Interviewer: The target is a terminase from Caulobacteraceae.

Target sequence: MEKAFVAQRVAKKLFVTEAAVDGALAEASELMSEMLRARKDVGVSMVFADDAAAKMVEAIKALSEARTAMVAVHNELNEAKLRLGIRAKMGIEPKPASMADTSETTLRQVR

Starting binder: SRAMTREELRKLLEDHALIMVWLLRRHRDDGSEAARAFRRFTRRVRRYLAAGGDDPAVLDRRITRALRFIARFA

Predicted starting complex, target first:
């Protein structure tokens, strides 16, 4: 089996996985903001909803950690590709975690 | 799989700003350097949004940094 074909198959799944994590994180953040806005709109006690908000922040933290781990996976796969001498335009590129980057962060890309 | 629009990025940063404000209320008495940096960043985000800021690169960087603060203070 050609190394390039295997690498392309892995890269495709990597993009899908990264997009899923980024999407979940974005949806979780939107859910929390809706919860916070709903409290204001309905006028319920802040104490009544604070436990749910705290748990939502815990979920966002876990998703953020998962995203960071996926960046690490992405970069390790890129190093493995380079070590095998595979050059791929569509492939796995170095990805800066949370630095000012040249391209959009993976968190906002649905890939 | 496409990049988010300016409006989508702006909305997402607004969502994160709301979460950050909520977290800051829970840490009101924290005088640490990390908490001061978090407060300064939160003010900067809110000011940028209030001024109509919509540069995708700025929005993206600030969303990413906001997530790090949220995770740290969870």
């Amino acid at each position: 089996m050609e190394k390039a074909f295997v690498a392309q198959r892995v890269a495709k799944k990597l993009f899908v996985t990264e997009a899923a994590v980024d999407g979940a994180l974005a949806e979780a953040s939107e859910l929390m903001s809706e919860m916070l806005r709903a409290r204001k709109d309905v006028g319920v006690s802040m104490v009544f909803a604070d436990d749910a908000a705290a748990k939502m922040v815990e979920a966002i933290k876990a998703l953020s950690e998962a995203r960071t781990a996926m960046v690490a996976v992405h970069n390790e796969l890129n190093e493995a590709k380079l070590r095998l001498g595979i050059r791929a335009k569509m492939g796995i590129e170095p990805k800066p975690a949370s630095m000012a980057d040249t391209s959009e962060t993976t968190l906002r890309q649905v890939r | 799989s496409r990049a988010m629009t300016r409006e989508e990025l702006r909305k997402l940063l607004e969502d994160h700003a709301l979460i950050m404000v909520w977290l800051l209320r829970r840490h009101r008495d924290d005088g640490s350097e990390a908490a001061r940096a978090f407060r300064r960043f939160t003010r900067r985000v809110r000011r940028y949004l209030a001024a109509g800021g919509d540069d995708p690169a700025v929005l993206d960087r600030r969303i990413t940094r906001a997530l790090r603060f949220i995770a740290r203070f969870a």

Designer: All the structures and binding changes discussed here are computational predictions, not experimental observations.

Interviewer: How does the first substitution, R25I, affect the bound state?

Designer: It is predicted to be destabilised, so the starting design remains the parent. Binder Arg25, in helix 1, only grazes target Met46, and the isoleucine candidate cannot be placed reliably on the target. So slight a contact hardly explains the loss; perhaps a greasy, branched side chain suits this edge poorly.

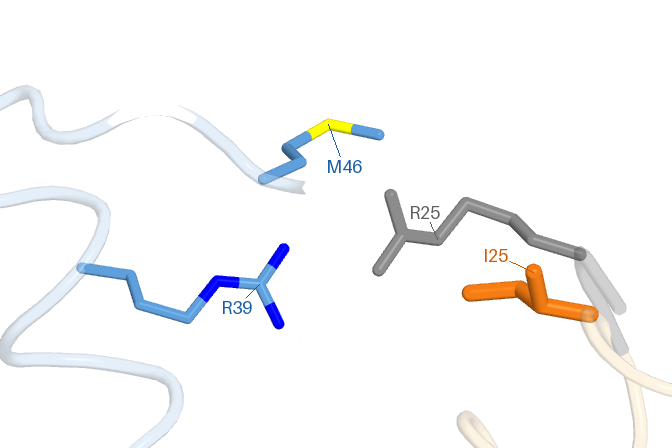
R25I laid onto the parent's pose, with the old side chain gray, the new one orange, and target Arg39 and Met46 blue. Throughout, dashed lines are the polar contacts of just the one model drawn; only those that persist from model to model count as bonds in the text.

Interviewer: How would you describe the impact of D15Y on binding?

Designer: Negative, by prediction, and it is dropped. Binder Asp15, in helix 1, lies against target Glu30 and Ser33, hydrogen-bonds to that serine and forms a salt bridge with target Arg37. With tyrosine, no dependable arrangement emerges. A bulky, neutral ring probably cannot reproduce those close polar contacts.

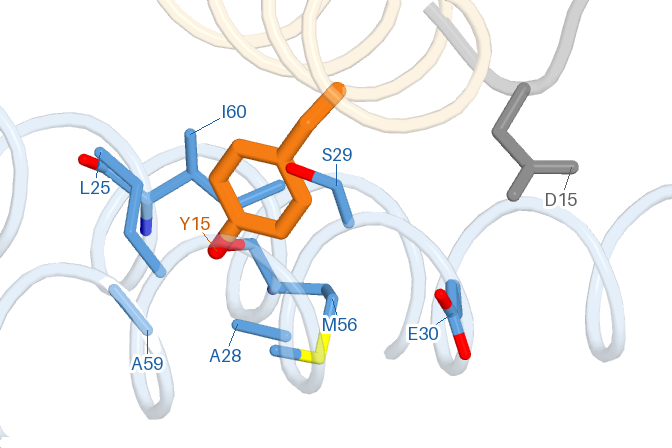
D15Y laid onto the parent's pose, near target Leu25, Ser29, Glu30 and Ile60.

Interviewer: What happens if we go with A3G?

Designer: Predicted binding improves, and this becomes the parent. Ala3, in the binder's opening loop, brushes target Arg111, while glycine has no lasting contact. The binder shifts, though: its Lys11 leaves the like-charged target Arg37 and pairs with target Glu30, while its His16 loses a hydrogen bond to target Ser29. A more flexible loop may permit this better charge pairing.

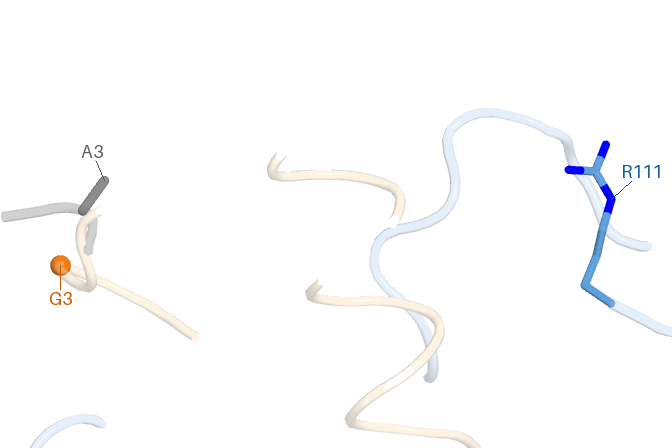
A3G with target Arg111.

Interviewer: Might the A37E candidate bind more poorly?

Designer: No, similar binding is expected, and the parent stays. Neither residue at this helix 2 position holds a contact with the target. The binder moves, losing a salt bridge between its Arg26 and target Asp50, apparently at little net cost.

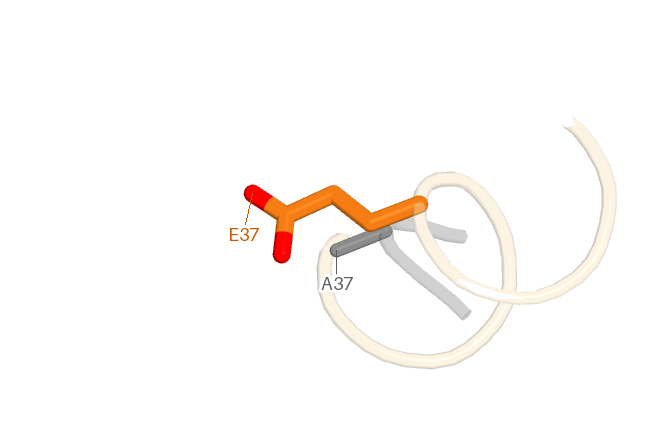
A37E, with no target residue near enough to show.

Interviewer: Is binding better after I70L, or not?

Designer: Far better in the prediction, so I70L joins A3G in the parent. Both side chains, in helix 3, only skim target Val57 and Ile60. The gains appear elsewhere as the binder resettles: its Ser1 meets target Phe15, and its Met4 rests against target Met99, with a hydrogen bond between their backbones. Leucine is more comfortable in helices and may allow this seating, but the local contacts don't explain the gain.

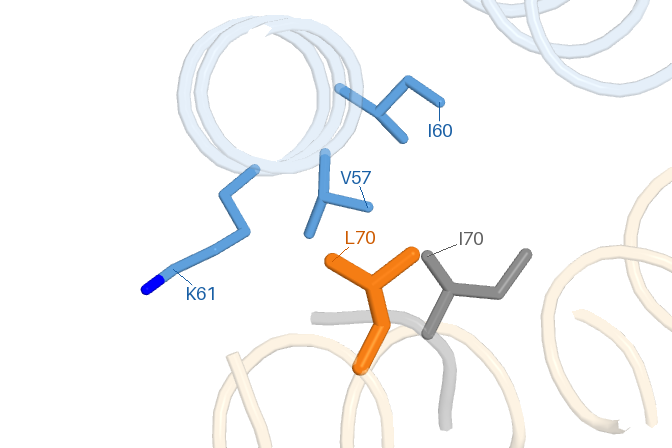
I70L beside target Val57, Ile60 and Lys61.

Interviewer: What does I19L do to the bound state?

Designer: The modelled complex is strongly destabilised, so we keep Ile19. This helix 1 residue nestles against target Ser29 and Met32, whereas leucine leaves the binder's placement uncertain. The two are equal in size and similarly hydrophobic, which suggests that shape matters here.

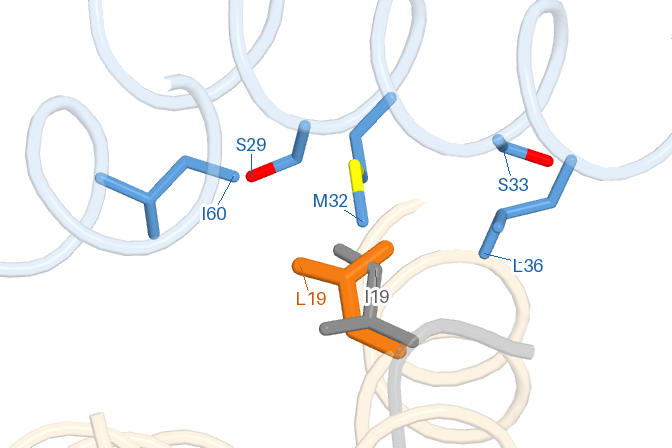
I19L among target Ser29, Met32, Ser33, Leu36 and Ile60.

Interviewer: And the impact of R62Y on binding?

Designer: Positive, the prediction says, and it is carried forward. Neither side chain at this helix 3 position steadily touches the target. Elsewhere, binder Leu70 settles onto target Ile60, although binder Ser1 leaves target Phe15 and binder Asp15 nears the like-charged target Glu30. The benefit seems indirect, and these mixed changes leave its cause open.

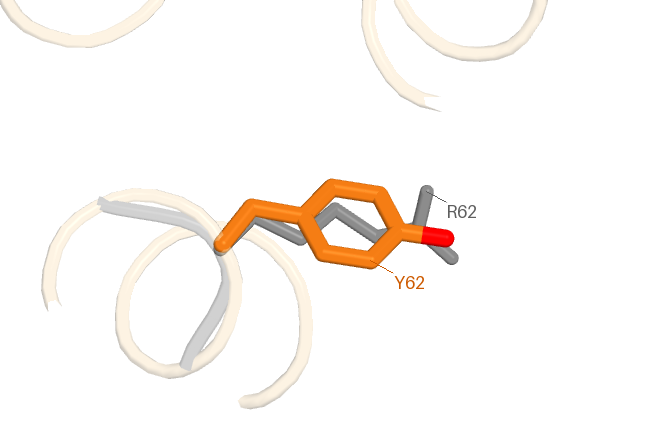
R62Y, with no target residue within drawing range.

Interviewer: What happens to binding with L9M?

Designer: Nothing much is predicted, so Leu9 stays. Either residue in helix 1 lies against target Met99 and Ala100, so this spot seems to accept both hydrophobic shapes. Binder Ser1 regains target Phe15, while binder Leu12 loses target Met99.

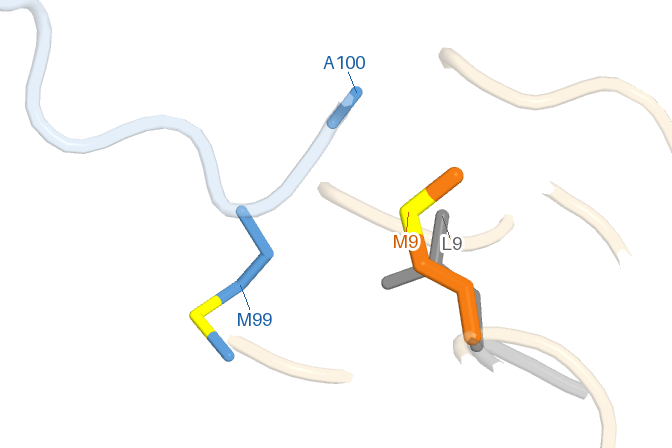
L9M against target Met99 and Ala100.

Interviewer: Would you expect I19Y to bind more poorly?

Designer: Yes, much poorer binding is expected, and it is set aside. Binder Ile19 fits against target Ser29 and Met32, but tyrosine yields no trustworthy complex. Its ring is probably too large. Together with the leucine result, this points to a site that is particular about isoleucine's shape.

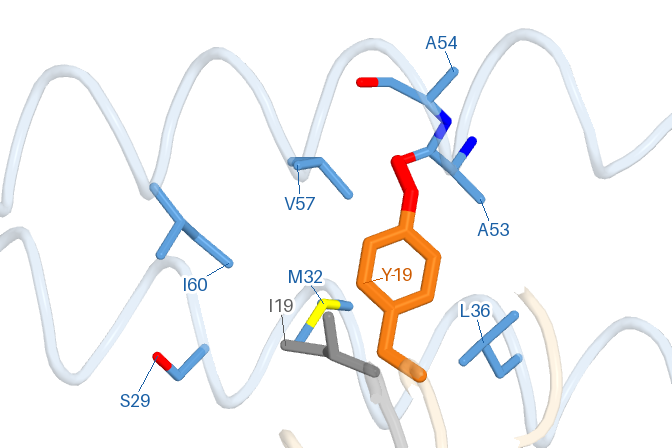
I19Y among target Ser29, Met32, Leu36 and Val57.

Interviewer: Does R2W make binding better, or not?

Designer: Not better; computed binding is about unchanged, and the parent stands. Arg2, in the binder's loop, lightly brushes target Ala100, Asp101 and Thr102. Tryptophan instead lies against target Asp22, Leu25 and Arg67. The binder shifts, and its Met4 gives up backbone hydrogen bonds to target Met99 and Asp101. The new packing plausibly offsets that loss.

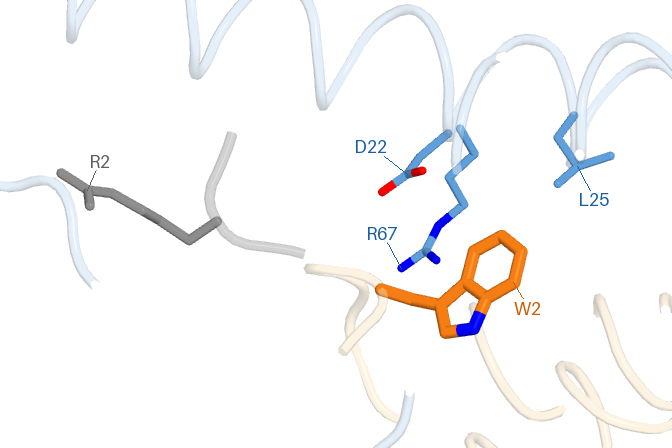
R2W, with the old binder laid onto the new pose, near target Asp22, Leu25 and Arg67.

Interviewer: How would you characterise the bound state after L67P?

Designer: Greatly destabilised, as modelled, so Leu67 is retained. From helix 3 it contacts target Leu25 and Ser64; proline keeps only the serine. The binder moves, and its Met4 again loses its backbone bonds. Proline lacks both leucine's reach and the amide hydrogen a helix needs, so it probably harms packing and helix together.

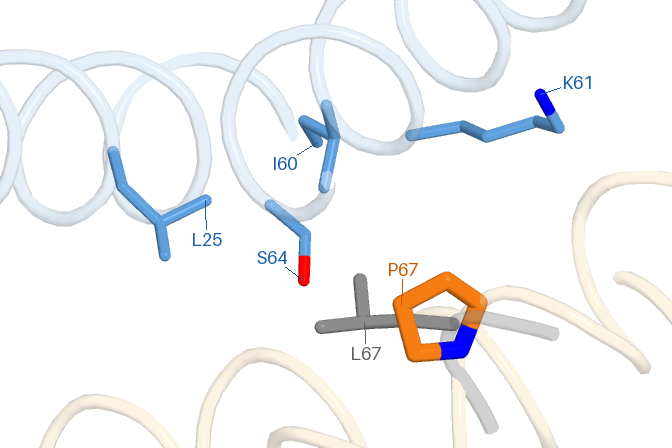
L67P near target Leu25, Ile60, Lys61 and Ser64.

Interviewer: What impact does R25N have on binding?

Designer: A negligible one is predicted, and it isn't adopted. In this parent, binder Arg25 sits near target Arg39, another positive charge. Asparagine removes that pairing and makes no lasting contact. Arginine thus looks dispensable, and a polar replacement may suit better than isoleucine, though those candidates have different parents.

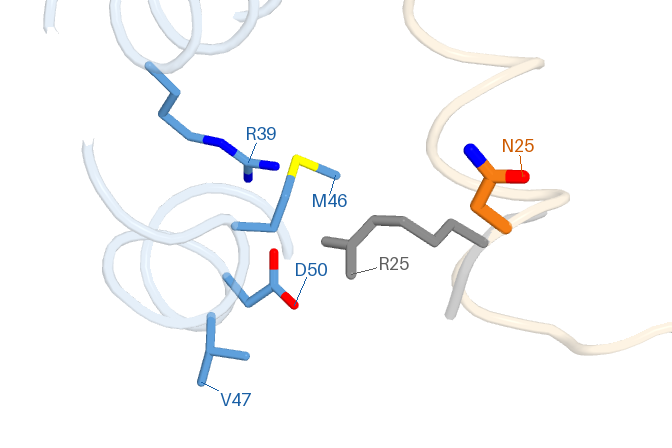
R25N near target Arg39, Met46, Val47 and Asp50.

Interviewer: What if we go with L12H?

Designer: Predicted binding gets much weaker, so the parent is kept. Binder Leu12, in helix 1, touches both target Ala26 and Met99, bridging a helix and a loop. Histidine keeps only the alanine, and binder Met4 loses its hold on that loop as the pose changes. A polar ring is probably a poor match for these nonpolar neighbours.

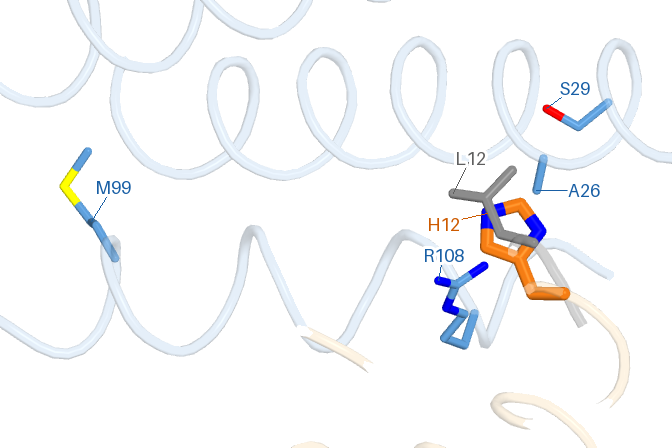
L12H with target Ala26, Ser29, Met99 and Arg108.

Interviewer: Might P56I weaken binding?

Designer: No, it is expected to be similar, and Pro56 stays. This helix 3 proline has no stable target contact, while isoleucine reaches target Ala100. However, binder Leu9 loses target Met99 and binder Leu67 loses target Ser64, which may cancel the gain.

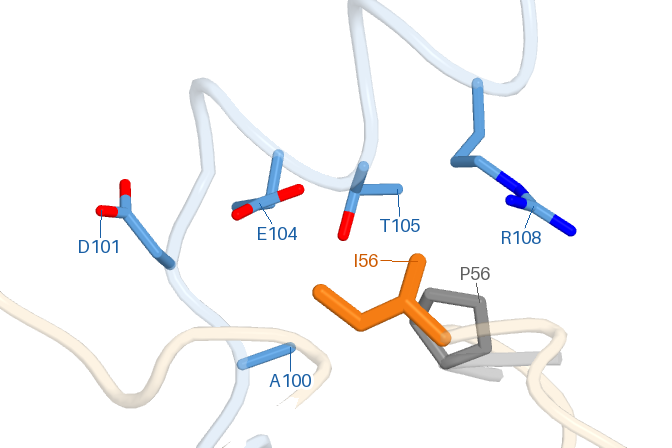
P56I near target Ala100, Asp101 and Glu104.

Interviewer: Is binding better after K11E?

Designer: No, it is predicted to be far worse, so we keep Lys11. This helix 1 lysine forms a salt bridge with target Glu30, whereas glutamate finds no steady partner. Binder Leu70 also loses target Ile60 and Lys61. Reversing the charge likely turns attraction into repulsion, especially with binder Asp15 already nearby.

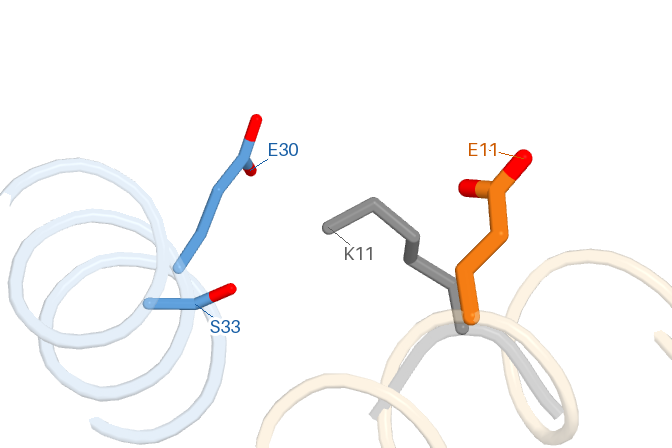
K11E beside target Glu30 and Ser33.

Interviewer: How does the bound state respond to W22L?

Designer: It is severely destabilised in the prediction, and the substitution is discarded. Binder Trp22, in helix 1, spreads across target Met32, Leu36, Asp50, Ala53, Ala54 and Val57, and hydrogen-bonds to that aspartate. The leucine candidate has no reliable placement. Presumably leucine is too small to cover this surface, and its side chain cannot donate a hydrogen bond.

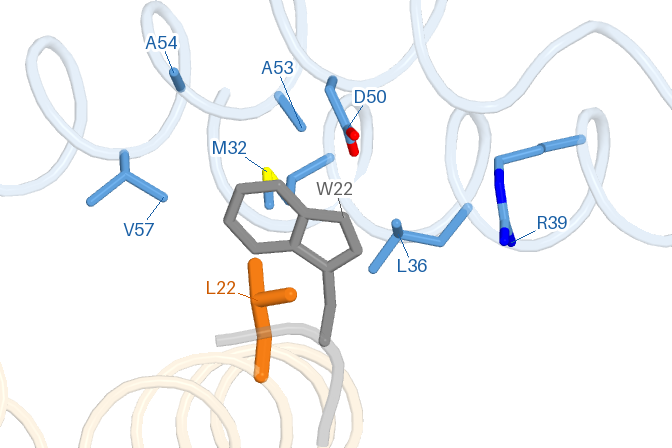
W22L among target Met32, Leu36, Asp50, Ala53, Ala54 and Val57.

Interviewer: How would you describe the effect of R2I?

Designer: Negligible for predicted binding, so the parent is unchanged. Isoleucine trades the light contacts of binder Arg2 with the target's loop for packing against target Phe15, while binder Trp22 loses its packing against target Asp50. As with tryptophan here, a new hydrophobic contact brings no clear advantage.

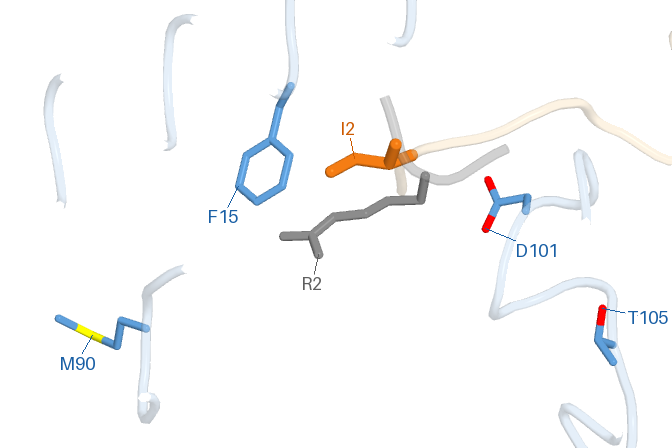
R2I near target Phe15, Met90, Asp101 and Thr105.

Interviewer: Which design is best overall?

Designer: A3G/I70L/R62Y, which has a confidently modelled interface and is predicted to bind far better than the start.

Its sequence: SRGMTREELRKLLEDHALIMVWLLRRHRDDGSEAARAFRRFTRRVRRYLAAGGDDPAVLDRYITRALRFLARFA

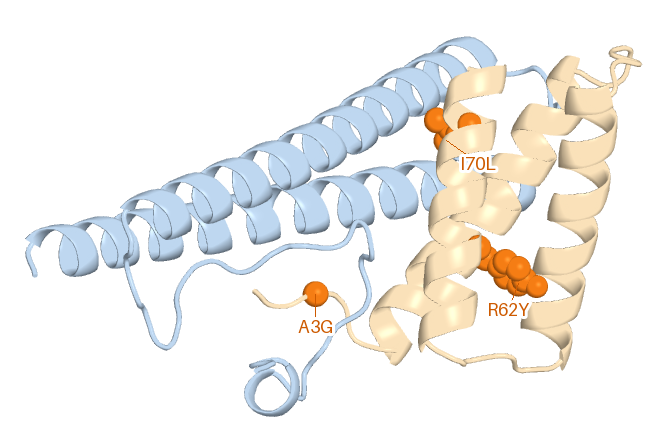
The whole final complex, with the target pale blue, the binder pale orange and the A3G/I70L/R62Y positions as orange spheres.

Interviewer: So what does this target want from a binder?

Designer: The predictions favor a closely fitted hydrophobic face on binder helix 1: a broad, hydrogen-bonding Trp22 between the target's helices, the branched shape of Ile19 against target Met32, and a nonpolar Leu12 between target Ala26 and Met99. Alongside, they favor a positive binder Lys11 for target Glu30 and a small, polar binder Asp15 for target Ser33.

On helix 3, they favor leucines at 67 and 70, facing target Leu25 and Ile60 respectively. Binder Met4 pairs its backbone with the target's loop, though other packing can apparently compensate for it. Binder Gly3 and Tyr62 seem to help indirectly, and positions 2, 9, 37 and 56 tolerate the substitutions tried without gaining from them.

They argue against reshaping binder Ile19, shrinking Trp22, putting a bulky ring at 15, making 12 polar or 25 hydrophobic, reversing the charge at 11, and placing proline at 67.